Side chain changes in a nanobody against a GIY-YIG domain-containing protein

The target is a bacterial GIY-YIG domain-containing protein: MKYFVYVLKSLKNNDIYVGSTEDLENRIQLHNSGRVKSTKAYKLWRFLEAMEFSTRSEAVRHEKFLKTGQQKEILKKKYMAS

The starting nanobody, numbered sequentially rather than by an antibody scheme, is: DVQLVESGGGLVQPGGSLRLSCAASGRISSSYKMGWFRQAPGKEREFIGAIRWSGTTPYYALSEKGRFTISRDNSKNTLYLQMNSLRPEDTAVYYCAAMRRITIDPSAVAYWGQGTLVTVSS

Backbone model:
């Protein structure tokens, strides 16, 4: 079983979203169909990157790390022109 | 120590189909994700989609969903891109890529092929 931590950018307001999932393709489709409450207001969401992990605990730890304000600002700068 | 060689490009009429191949050789490992990018004249390299080396489900860029299919044959270390319903705006050099994680960022790609030209024109 693989666990993914993924990073999206809103095409509407350029905000960065970080999440985790076991099914990357399906989860991204949910964001862009407006089925995820926290992200529906700023759809559409462009996929930027995903990292895979062997365990759920590793993925959750990495997700929490990327959700910090400092790491989100790094991601915003990295993908500013994307 | 990893080499990627694309083939299958050429001239095709709008509405046509092409299948691109990418033969991988050298020290390719299951830790790589394989994918396709393209570069139209005057534009940046654009991510098309990717698949894990041992994975079964590809991920596609939002804009190309439905017309392109990525597949692999692990016995031949070969990645494929099936392109259907081709349009003039699909004209580009198509690149095979090996990457440590799935990413749209071309600068994070570990290995590139040399590219194969696809021209869609009447």
């Amino acid at each position: 079983m693989k666990y993914f931590v993924y990073v999206l950018k809103s095409l509407k307001n350029n905000d960065i979203y970080v999440g985790s999932t076991e099914d990357l393709e399906n989860r991204i489709q949910l964001h862009n169909s407006g089925r995820v409450k926290s992200t529906k207001a700023y759809k559409l969401w462009r996929f930027l990157e995903a990292m895979e992990f062997s365990t759920r605990s590793e993925a959750v730890r990495h997700e929490k790390f990327l959700k910090t304000g400092q790491q989100k600002e790094i991601l915003k700068k990295k993908y500013m022109a994307s | 120590d990893v080499q990627l060689v694309e083939s299958g490009g050429g001239l095709v009429q709008p509405g046509g189909s092409l299948r691109l191949s990418c033969a991988a050789s050298g020290r390719i490992s299951s830790s790589y994700k394989m994918g396709w990018f393209r570069q139209a004249p005057g534009k940046e390299r654009e991510f098309i989609g990717a698949i894990r080396w041992s994975g079964t489900t590809p991920y596609y860029a939002l804009s190309e969903k439905g017309r392109f299919t990525i597949s692999r044959d692990n016995s031949k270390n070969t990645l494929y891109l099936q392109m259907n319903s081709l349009r003039p705006e699909d004209t580009a050099v198509y690149y095979c890529a090996a990457m440590r994680r799935i990413t749209i960022d071309p600068s994070a790609v570990a290995y590139w092929g040399q590219g194969t030209l696809v021209t869609v024109s009447s």

Every structure here is computed, not measured, and every change in binding reflects how a predictive model rates that variant's interface.

What happens if the first round mutates the binder's aspartate 105 to leucine? Asp105 sits in CDR3, the third of the binding loops, and only grazes the target's Lys78 and Tyr79.

The mutation is predicted to boost binding, and this variant becomes the parent, the design on which further mutations are made. Leu105 rests against both helix residues, probably because a nonpolar side chain suits the tyrosine ring and the hydrocarbon stem of the lysine.

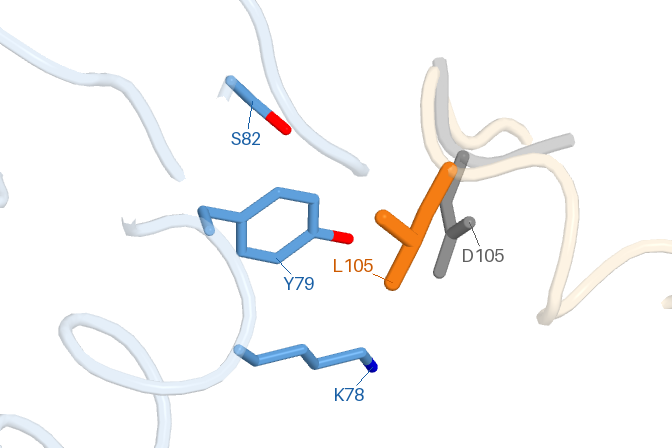
Aspartate 105 to leucine, with the old side chain in gray, the new one in orange and the target's Lys78, Tyr79 and Ser82 in blue. In every panel, a dashed line is a polar contact in that particular model; the text goes by what most predictions agree on, which may be fewer bonds.

How does a charge reversal in CDR2, arginine 52 to glutamate, fare? The binder's Arg52 lies against the target's Lys2, Phe4 and Glu52, close to the like charge of the lysine and in a salt bridge with the glutamate.

The calculation strongly disfavors it, and the parent stays. The variant cannot be placed reliably on the target. A plausible reading is that turning the salt bridge into a repulsion costs more than any attraction to Lys2 returns.

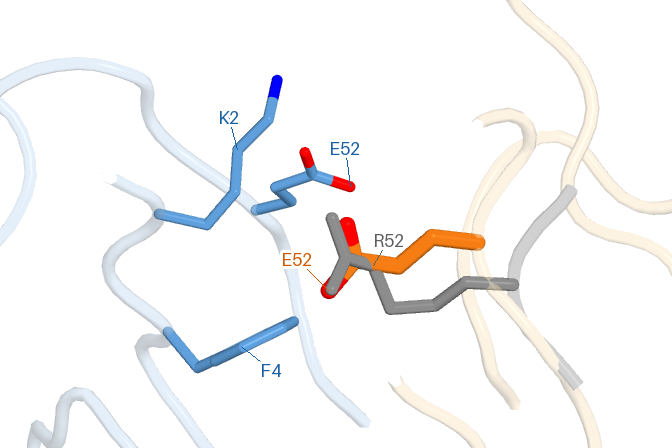
Arginine 52 to glutamate, beside the target's Lys2, Phe4 and Glu52.

What about leucine 105 to asparagine, which puts a neutral amide where the parent leans on the target's Lys78 and Tyr79?

This variant scores far below the parent and is dropped. Its binding geometry is uncertain, but asparagine is polar and close to leucine in size, which suggests that nonpolar surface matters here and that merely lacking aspartate's charge is not enough.

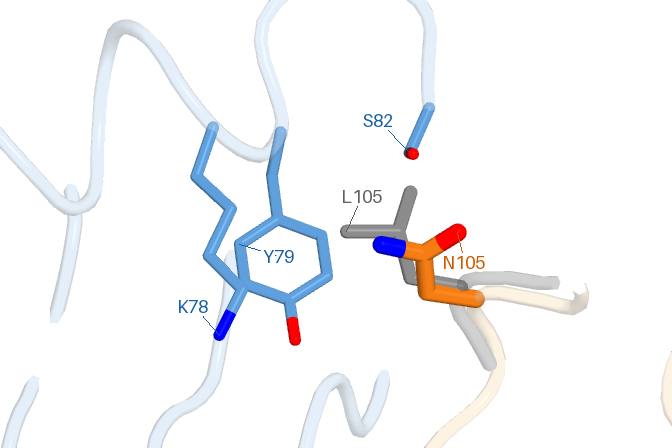
Leucine 105 to asparagine, with the target's Lys78, Tyr79 and Ser82.

The binder's Thr103, also in CDR3, makes a hydrogen bond to the target's Tyr79. What follows from mutating threonine 103 to asparagine, another hydrogen bonding residue?

Binding is predicted to diminish, so threonine remains. No dependable model of the complex emerges. Asparagine holds its polar atoms farther from the backbone and lacks threonine's branch at the beta carbon, and either difference might spoil the fit.

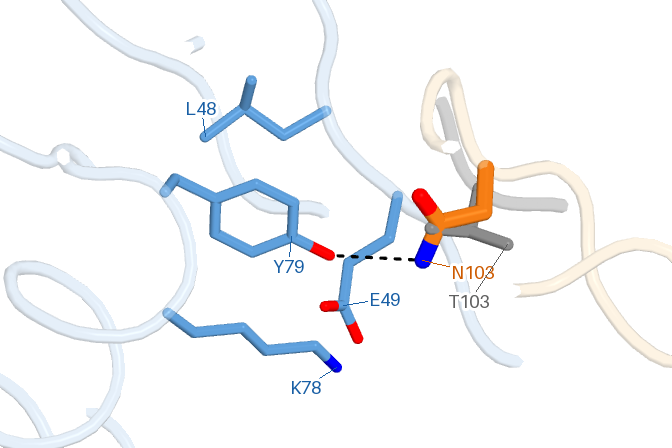
Threonine 103 to asparagine, near the target's Leu48, Glu49, Lys78 and Tyr79.

What does removing a hydroxyl do? This round mutates tyrosine 59 to phenylalanine in CDR2, where the ring meets the target's Glu25 and Ile28 on a helix and Phe47 on a strand.

The change is strongly favored by the calculation and is carried forward. Phe59 keeps those partners and also reaches the target's Leu24. The patch is largely hydrophobic, so the hydroxyl may have been giving up contact with water for little in return.

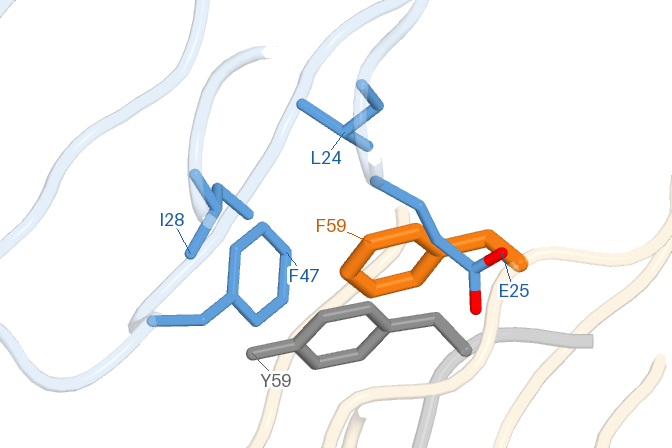
Tyrosine 59 to phenylalanine, among the target's Leu24, Glu25, Ile28 and Phe47.

In CDR3, Arg101 forms a salt bridge with the target's Glu49 and touches Met51, while sitting near the positive charge of Lys78. Where does the balance fall on mutating arginine 101 to tyrosine?

The variant scores above the parent and replaces it. Tyr101 lies along Glu49 and Met51 and hydrogen bonds to Lys78, and the binder's own framework Phe47 now meets the target's Phe47. Trading a repulsion for a hydrogen bond, with added packing, appears to outweigh the lost salt bridge.

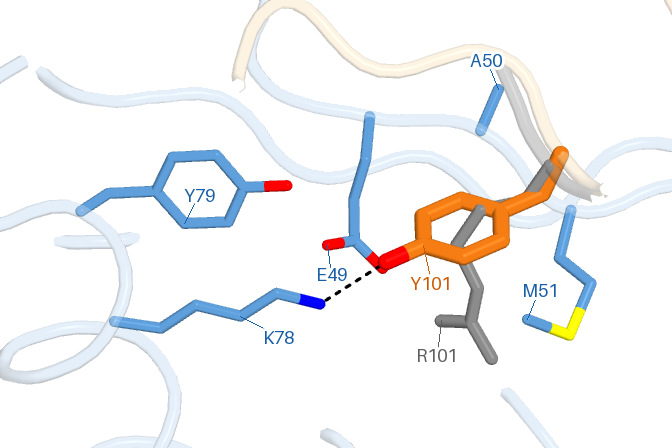
Arginine 101 to tyrosine, with the target's Glu49, Met51 and Lys78.

Next door, how does isoleucine 102 to histidine turn out? The side chain of Ile102 rests on the target's Phe47, and its backbone hydrogen bonds to the backbone of Ala50.

A large loss of binding is predicted, and isoleucine is kept. His102 retains both interactions, although the contact between the two Phe47 residues disappears. The contacts alone hardly explain so large a drop; perhaps the polar imidazole is a poorer partner for the phenyl ring.

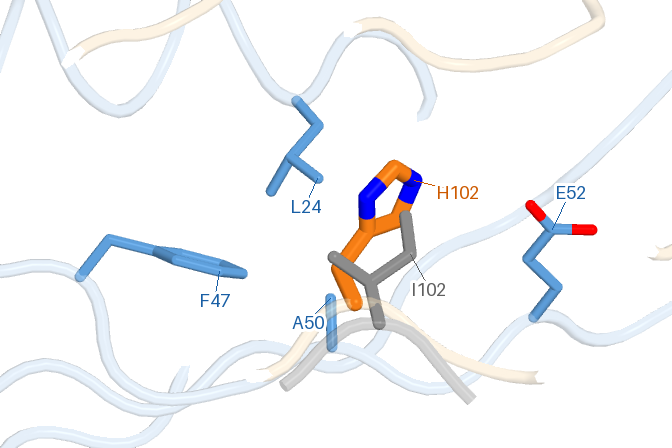
Isoleucine 102 to histidine, near the target's Leu24, Phe47, Ala50 and Glu52.

With Tyr101 now in place, what comes of mutating phenylalanine 59 back to tyrosine? The parent's ring touches the target's Leu24, Glu25, Ile28 and Phe47.

The reversal is computed to be unfavorable and is not adopted. Tyr59 loses Leu24, and the two Phe47 residues part. This supports the inference that a hydroxyl is unwelcome on this patch.

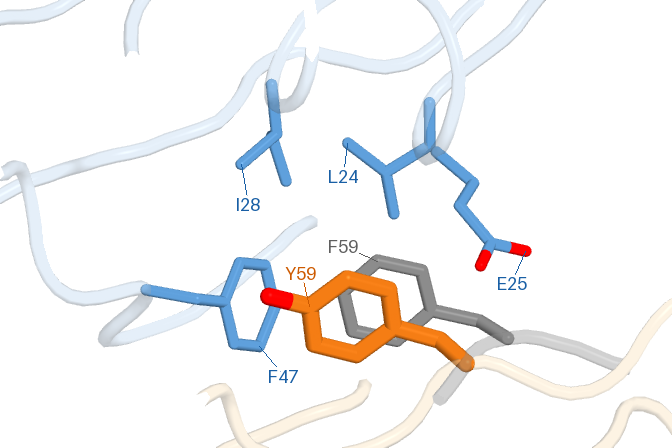
Phenylalanine 59 to tyrosine, among the target's Leu24, Glu25, Ile28 and Phe47.

Suppose an aromatic ring takes over the binder's contact with the target's Lys78 and Tyr79. How does leucine 105 to tyrosine compare?

It scores far below the parent, which keeps its leucine. Tyr105 touches the same residues, so the contacts offer no explanation. A long, flat side chain may simply fit this spot less well than a compact aliphatic one.

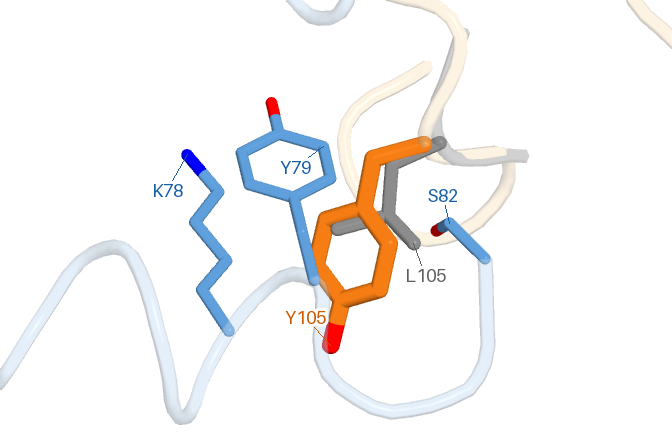
Leucine 105 to tyrosine, beside the target's Lys78, Tyr79 and Ser82.

The binder's Ile104, in CDR3, nestles among the target's Phe47, Leu48 and Tyr79 and shares a backbone hydrogen bond with Leu48. What is the effect of isoleucine 104 to tyrosine?

The mutation is predicted to diminish binding sharply and is set aside. Tyr104 keeps the backbone bond and the contact with Leu48, but it leaves Phe47 and Tyr79 for the target's Arg46 and Ser82. A new hydrogen bond to Arg46 apparently cannot repay the lost hydrophobic packing.

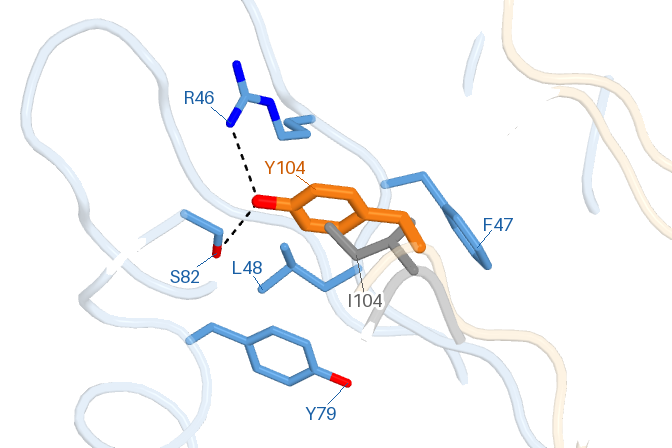
Isoleucine 104 to tyrosine, with the target's Arg46, Phe47, Leu48, Tyr79 and Ser82.

What if the binder's threonine 103 is mutated to isoleucine? This keeps the beta branch but puts an ethyl group in place of the hydroxyl, at the residue that hydrogen bonds to the target's Tyr79.

Isoleucine is heavily disfavored by the calculation, and the parent is unchanged. The prediction settles on no trustworthy arrangement of the two proteins. The lost hydroxyl or the extra bulk could be responsible, and this round cannot separate them.

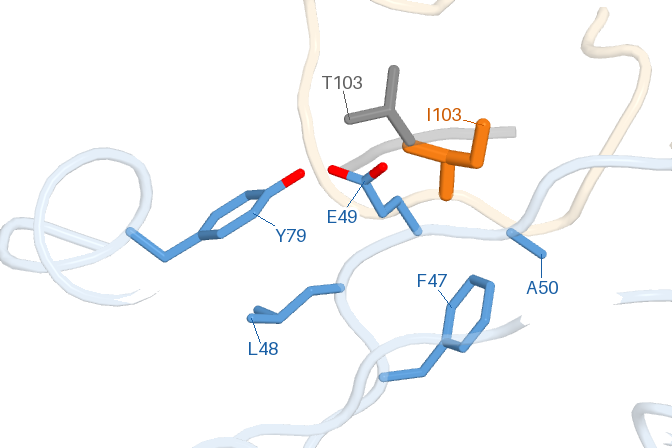
Threonine 103 to isoleucine, near the target's Phe47, Leu48, Glu49, Ala50 and Tyr79.

The binder's Phe59 touches the acidic Glu25 of the target as well as Leu24, Ile28 and Phe47. What does phenylalanine 59 to arginine do?

It is computed to be very unfavorable and goes no further. With the variant's placement in doubt, no salt bridge to Glu25 can be claimed. The likely difficulty is the cost of putting a charged group among three hydrophobic side chains.

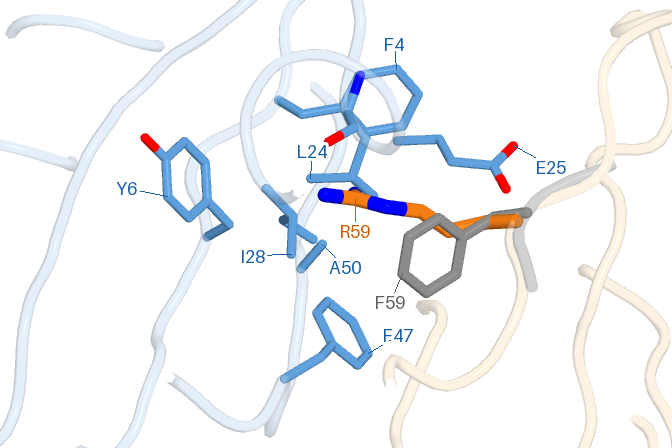
Phenylalanine 59 to arginine, with the variant overlaid on the parent's pose near the target's Leu24, Glu25, Ile28 and Phe47.

In CDR1, Lys33 lies against the target's Glu52 and forms a salt bridge with it. How does the interface respond to lysine 33 to arginine?

The variant scores about level with the parent, so lysine stays. Arg33 makes the same interactions with Glu52, while the two Phe47 residues lose touch. Either positive side chain seems to serve, and the Phe47 pairing looks dispensable.

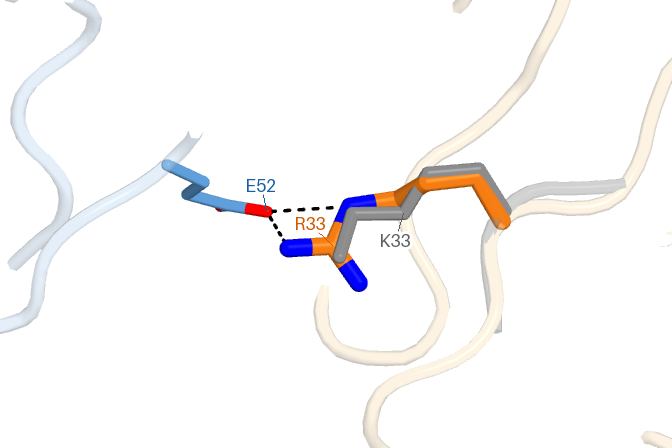
Lysine 33 to arginine, beside the target's Glu52.

What becomes of the design on mutating phenylalanine 59 to leucine? A smaller aliphatic side chain replaces the ring that spans the target's Leu24, Glu25, Ile28 and Phe47.

Leucine is favored by the calculation and enters the parent. Leu59 touches only Ile28 and Phe47, the binder's Thr57 now meets Glu25, and the Phe47 pairing is lost. The contacts do not clearly explain the gain, though a smaller hydrophobic residue may let CDR2 settle more comfortably against the helix. Reaching Leu24 is evidently not required.

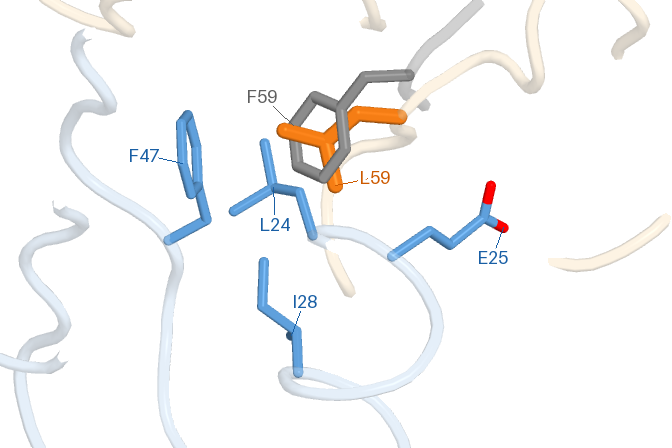
Phenylalanine 59 to leucine, among the target's Leu24, Glu25, Ile28 and Phe47.

And a similar exchange in CDR3, tyrosine 101 to leucine? Tyr101 covers the target's Glu49 and Met51 and hydrogen bonds to Lys78.

Predicted binding falls steeply, and tyrosine is retained. Leu101 contacts Glu49, Ala50 and Met51, but its side chain cannot hydrogen bond to Lys78. That bond, the broad face of the ring, or both probably account for the difference.

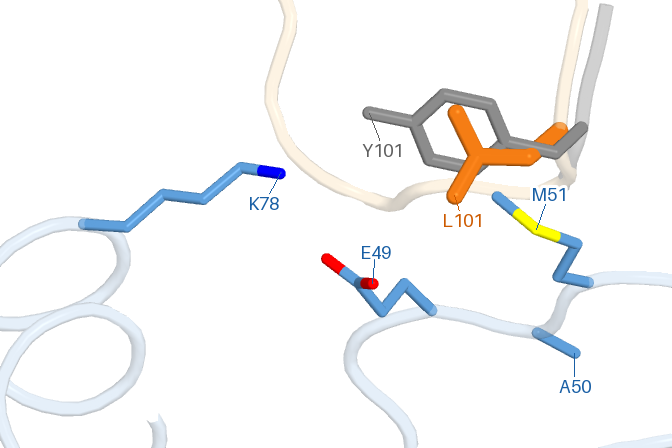
Tyrosine 101 to leucine, with the target's Glu49, Ala50, Met51 and Lys78.

How does threonine 103 to valine fare? Thr103 hydrogen bonds to the target's Tyr79, and valine has nearly the same shape with a methyl in place of the hydroxyl.

The calculation finds little to choose between them, and the parent stands. Val103 gives up the hydrogen bond and rests against the target's Glu49. Taken with asparagine and isoleucine, this suggests that a small, beta-branched shape matters more here than the bond itself.

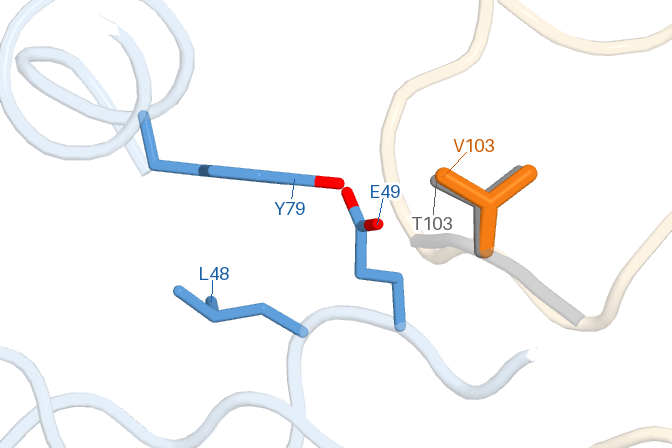
Threonine 103 to valine, near the target's Leu48, Glu49 and Tyr79.

The best design of the series combines tyrosine 59 to leucine, arginine 101 to tyrosine and aspartate 105 to leucine. It scores far above the start, and its interface is predicted with confidence.

Its sequence is: DVQLVESGGGLVQPGGSLRLSCAASGRISSSYKMGWFRQAPGKEREFIGAIRWSGTTPLYALSEKGRFTISRDNSKNTLYLQMNSLRPEDTAVYYCAAMRYITILPSAVAYWGQGTLVTVSS

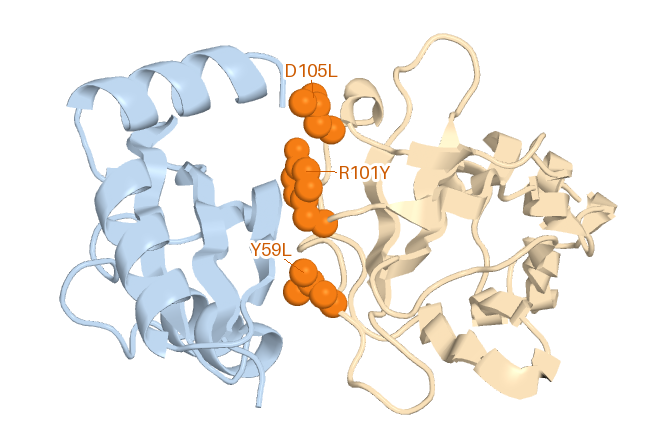
The whole final complex, with the target in pale blue, the binder in pale orange and the side chains that differ from the start as orange spheres.

What, then, does this target want from a binder? The predictions favor a CDR3 that runs along the target's strand, with backbone hydrogen bonds from Ile102 to Ala50 and from Ile104 to Leu48, and with both isoleucines against the target's Phe47. Around them, they favor a tyrosine at 101 that reaches the target's Lys78, a small beta-branched threonine or valine at 103, and a compact hydrophobic leucine at 105 against Lys78 and Tyr79.

Outside CDR3, the calculation prefers a nonpolar side chain at 59 facing the target's Ile28 and Phe47, with leucine ahead of phenylalanine and phenylalanine ahead of tyrosine. Lysine or arginine at 33 pairs with the target's Glu52, and the binder's Arg52 rests on the target's Phe4 in the final model. The binder's Thr57 meets Glu25 and its framework Leu62 meets Leu11 and Leu44, though neither position is varied.

The predictions argue against a negative charge at binder position 52, a hydroxyl or positive charge at 59, leucine at 101, histidine at 102, asparagine or isoleucine at 103, small polar residues at 105, and a bulky tyrosine at 104 or 105. Overall, they favor side chains matched in size and polarity to their patch of the target over those that simply touch more of it.